User: The target is the uncharacterized protein AF_1993 from Archaeoglobus fulgidus.

Target sequence: NYYYEANYDKELVAYDEGVFNDRVHFTSELLGPGTYRIIAGGTGIVEDIEIIDRSGNVVAKHEDTTNLLYGSSNSFVVRVNYAPPNPGEEYEATIEIYRYVEK

Starting binder: SKVRITIKIEADSPEEAKKLLEEILKFALELARKLGIRVRYRIKIEDGTIEIEIFVEAEDPEVAREFAKKIEQLAREIADQMGVKVEITIEVE

Model: All structures and outcomes here are computed predictions, untested by experiment.

User: What does R40E/I45H do to the starting binder?

Model: Binder Arg40 lies against the target's Val59 and Tyr70, hydrogen bonding to the latter, while Ile45 grazes the target's Asn1, Tyr3 and Leu69. The pair is expected to hurt and is dropped. Glu40 keeps target Tyr70 but loses Val59, and His45 meets target Asn1 and Tyr4. Lost packing may contribute, though neither substitution is isolated.

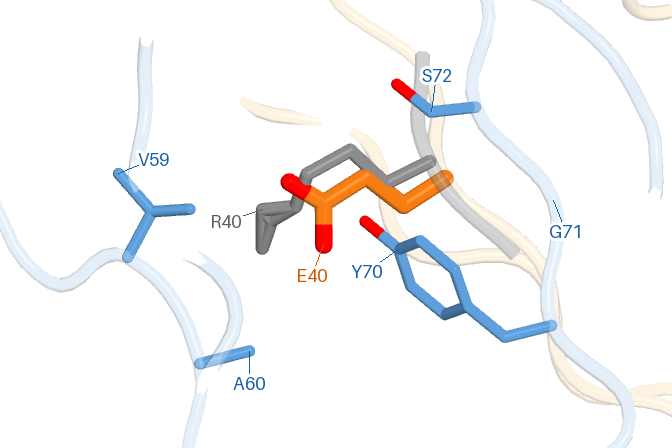
R40E near target Val59 and Tyr70, with the old side chain gray, the new one orange and target residues blue. These views use one predicted model apiece and draw its polar contacts as dashes; the discussion ignores those that don't recur across predictions.

User: What about L25M/R38T?

Model: Leu25, in the binder's first helix, brushes target Tyr4 and Thr35; Arg38, on its second strand, rests on target Asn74. This design is expected to help and becomes the running best. Met25 has no lasting contact, while Thr38 keeps the packing and adds a hydrogen bond to target Asn74, a plausible source of the gain.

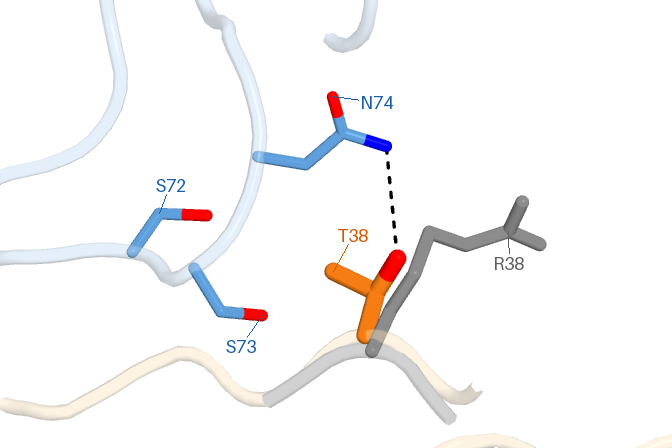
R38T beside target Ser72, Ser73 and Asn74.

User: And M25L/D47N/T49K?

Model: The binder's Met25, loop residue Asp47 and third-strand Thr49 have no stable target contact. The combination is expected to hurt badly and is discarded. The replacements make none either, so contacts leave the loss unexplained.

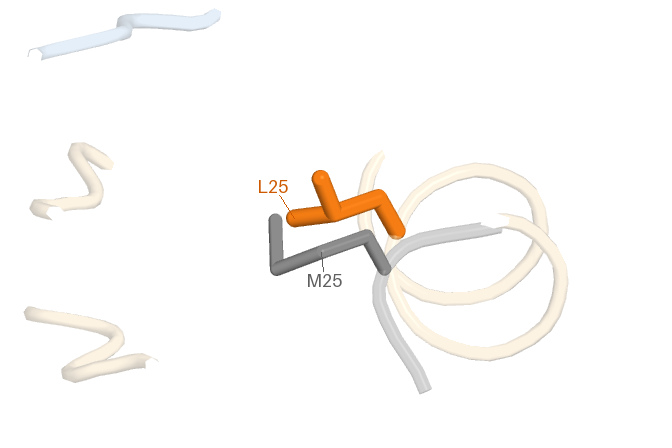
M25L, with no target residue close enough to draw.

User: How about M25L/E57I?

Model: Neither Met25 nor the binder's third-strand Glu57 engages the target. Little change is expected, and the running best stands. Leu25 skims target Thr35, Ile57 finds no partner, and binder Leu29 settles against target Ser73 without evident benefit.

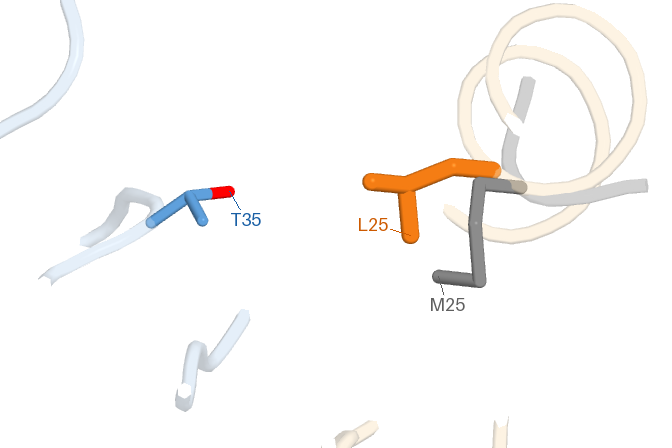
M25L near target Thr35.

User: What does Y41L do?

Model: Tyr41, on the binder's second strand, hydrogen bonds to target Thr35, packs against Thr35, Gly71 and Ser72, and pairs its backbone with Gly71. Leucine is expected to hurt severely and is not kept. The binder can no longer be placed reliably, suggesting that it depends on tyrosine's flat ring, its hydroxyl or both.

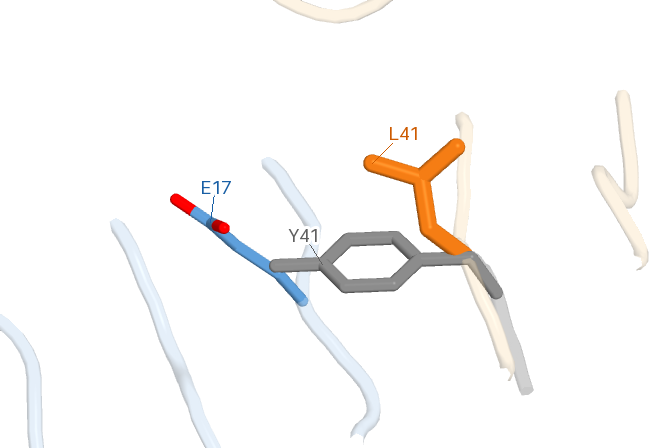
Y41L, with the old binder overlaid on the new pose and target Glu17 drawn.

User: And M25L/E53R?

Model: Binder Met25 and third-strand Glu53 both lack lasting target contacts. The pair is expected to help slightly, giving a new running best. Neither replacement engages the target, but binder Lys18 and Glu22 now lean on target Tyr8, and binder Leu29 on target Ser73, so the effect may be indirect.

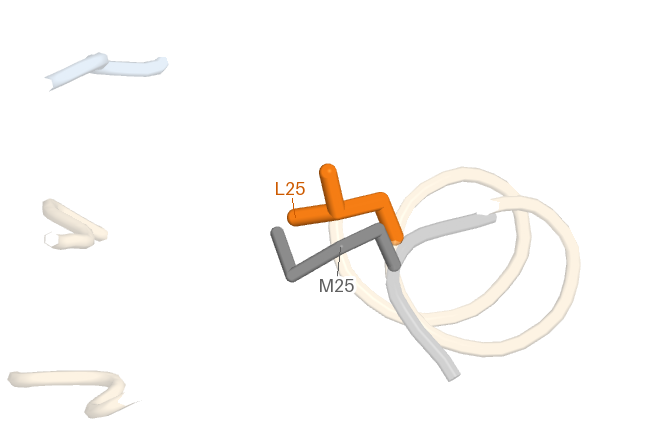
M25L, with no target residue within drawing range.

User: What happens with E22Q/R53E?

Model: Glu22, in the binder's first helix, packs against and hydrogen bonds to target Tyr8; Arg53 has no target partner. This is expected to hurt slightly, so the running best stays. Gln22 shifts to target Tyr3, binder Lys18 also loses Tyr8, and Glu53 remains uninvolved. The looser hold on that tyrosine may be the cost.

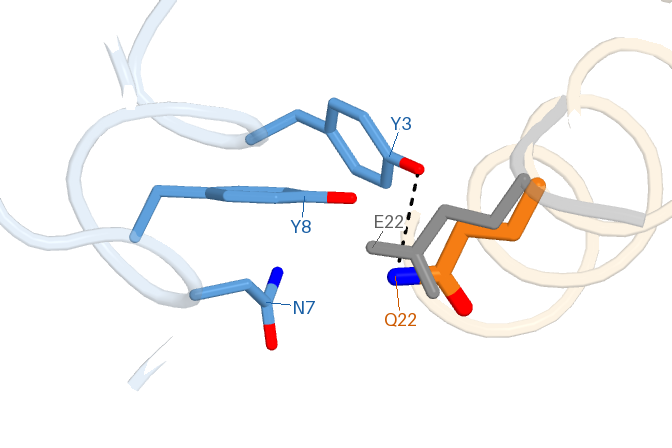
E22Q with target Tyr3, Asn7 and Tyr8.

User: And R33Q/R53E?

Model: Neither the binder's first-helix Arg33 nor its Arg53 holds the target. The substitutions are expected to help a little and are carried forward. Gln33 and Glu53 form no stable target contacts either, leaving the reason unclear.

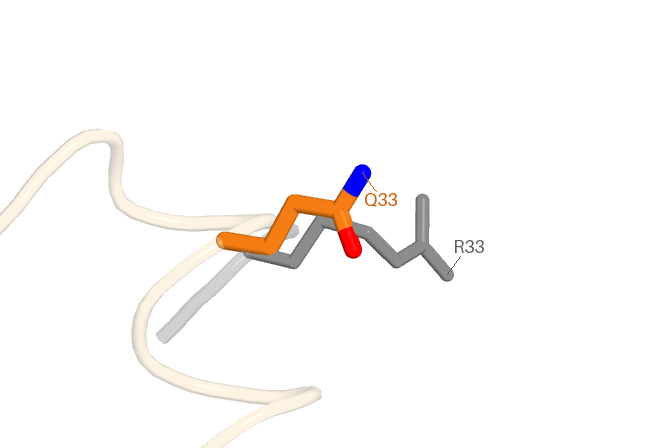
R33Q, with no target residue near enough to show.

User: What about A32S/Q33R?

Model: Binder Ala32 and Gln33 are helix neighbors without persistent target contacts. The design is expected to make little difference and is set aside. Ser32 just reaches target Ser73, and Arg33 stays free. Elsewhere, gains and losses may cancel: binder Lys18 gains hydrogen bonds to target Tyr3 and Tyr8, for example, while binder Glu22 loses its own.

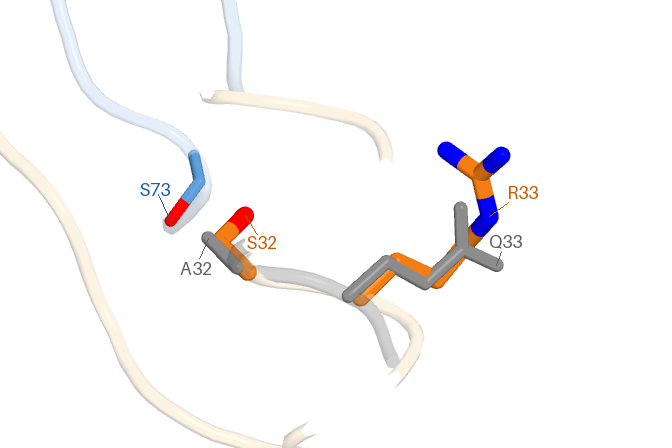
A32S/Q33R with target Ser73.

User: And Q33R/V39I?

Model: Binder Gln33 is unengaged, while second-strand Val39 hydrogen bonds through its backbone to target Ser73. This is expected neither to help nor to hurt, and the running best remains. Ile39 keeps those bonds and adds one to target Ser72. Backbone bonding probably accommodates either branched side chain.

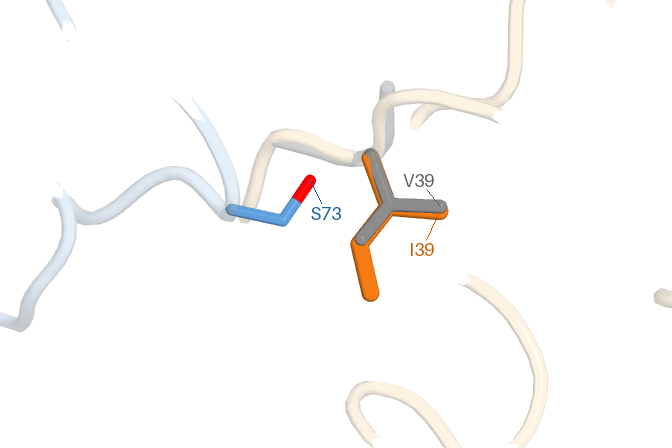
V39I beside target Ser73.

User: What does K18M do?

Model: Lys18, in the binder's first helix, rests against target Tyr3 and Asn7. Methionine is expected to help, and this design becomes the running best. Met18 lies against target Tyr3 and Tyr4, whose aromatic rings probably suit a flexible, nonpolar side chain better than a charged one.

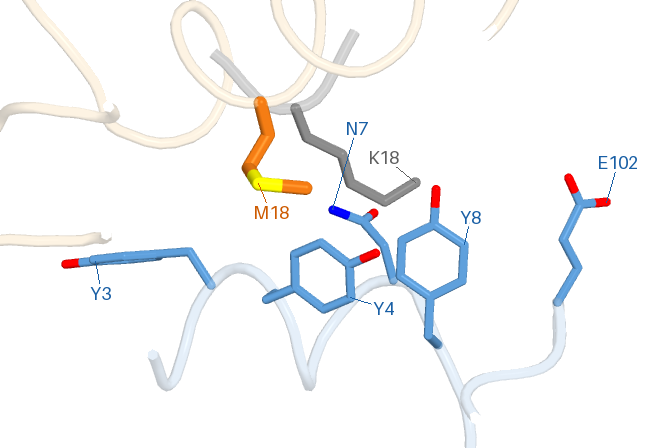
K18M among target Tyr3, Tyr4, Asn7 and Tyr8.

User: How about M18K/L29Y/Q33R?

Model: Binder Met18 touches target Tyr3 and Tyr4, binder Leu29 touches target Ser73, and Gln33 is free. Together the substitutions are expected to hurt and are dropped. Lys18 contacts target Tyr4, Asn7 and Tyr8; Tyr29 keeps its packing and hydrogen bonds to the backbone of target Gly34 and Ser72. Those bonds apparently cannot offset losing methionine.

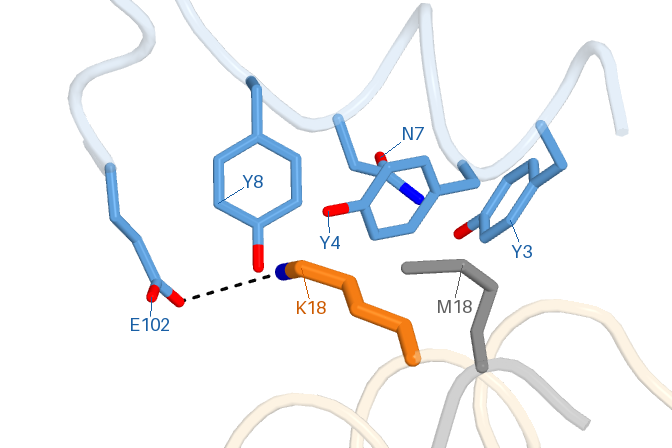
M18K with target Tyr3, Tyr4, Asn7 and Tyr8.

User: And M18K/Q33R/K44T?

Model: Besides replacing binder Met18 on the two tyrosines and the free Gln33, this changes second-strand Lys44, which grazes target Asp64. It is expected to hurt and is not adopted. Thr44 loses that contact, while Lys18 still reaches target Tyr3 and Tyr4, suggesting that the chemistry of a contact matters as well as its presence.

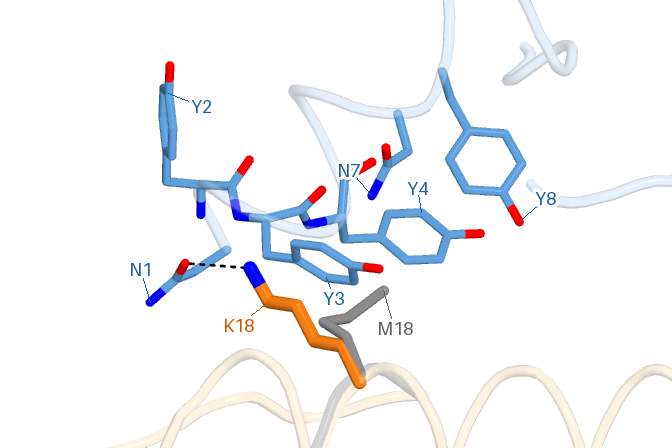
M18K near target Asn1, Tyr3, Tyr4 and Tyr8.

User: What about M18K/Q33R/F55Y?

Model: Of the binder's Met18, Gln33 and third-strand Phe55, only Met18 engages the target, at Tyr3 and Tyr4. The change is expected to hurt, leaving the running best in place. Lys18 packs only against target Asn7, and Arg33 and Tyr55 add no contact, so lost packing against the rings is the likely cause.

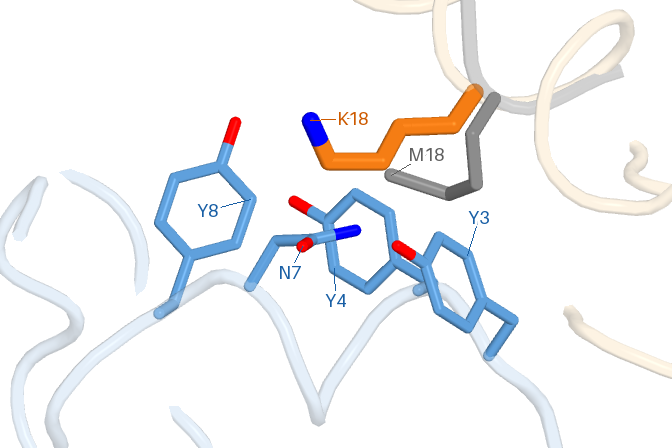
M18K beside target Tyr3, Tyr4, Asn7 and Tyr8.

User: And M18K/E22R/Q33R?

Model: Binder Met18 sits on target Tyr3 and Tyr4, binder Glu22 hydrogen bonds to target Tyr8, and Gln33 has no partner. This design is expected to hurt greatly and is discarded. Lys18 meets target Tyr3 and bonds to Asn7, while Arg22 only skims target Asn7, Tyr8 and Glu102. Losing glutamate's hydrogen bond may compound the loss of methionine.

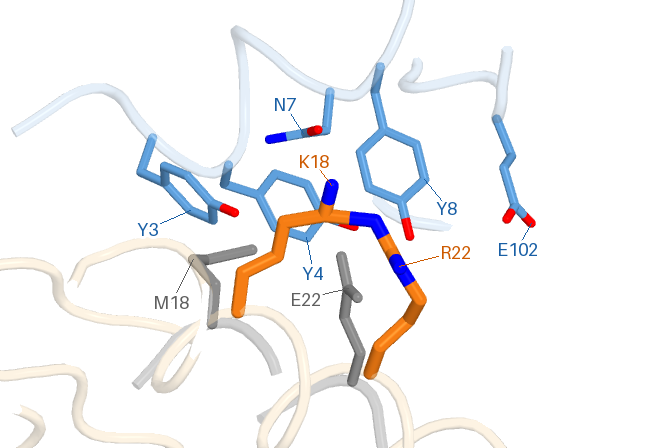
M18K/E22R with target Tyr3, Tyr4, Asn7, Tyr8 and Glu102.

User: Which design is best overall?

Model: The one carrying K18M/R33Q/R38T relative to the start. Together these substitutions are expected to help greatly, and the interface is predicted with confidence.

Final binder: SKVRITIKIEADSPEEAMKLLEEILKFALELAQKLGITVRYRIKIEDGTIEIEIFVEAEDPEVAREFAKKIEQLAREIADQMGVKVEITIEVE

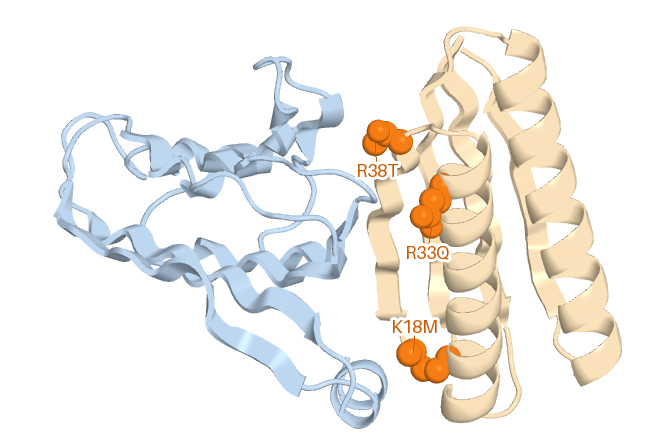
The final complex, with the target pale blue, the binder pale orange and side chains that differ from the start as orange spheres.

User: What does this target want from a binder?

Model: The predictions favor a strand that pairs with the target's backbone, joining binder Val39, Tyr41 and Ile43 to target Ser73, Gly71 and Leu69. Position 41 favors tyrosine, which also bonds to target Thr35, while position 39 appears to accept valine or isoleucine. Small, polar Thr38 seems to suit target Asn74, although it is never assessed alone. Binder Arg40 covers target Val59 and Tyr70, and the unvaried binder Arg42 bonds to target His62 and forms a salt bridge with Asp64.

On the binder's helix, the predictions favor nonpolar Met18 against target Tyr3 and Tyr4, and probably a hydrogen bond acceptor such as Glu22 for target Tyr8. They argue against leucine at 41 and lysine at 18 and, less certainly, against charge reversals at 22 and 40, which appear only alongside other substitutions.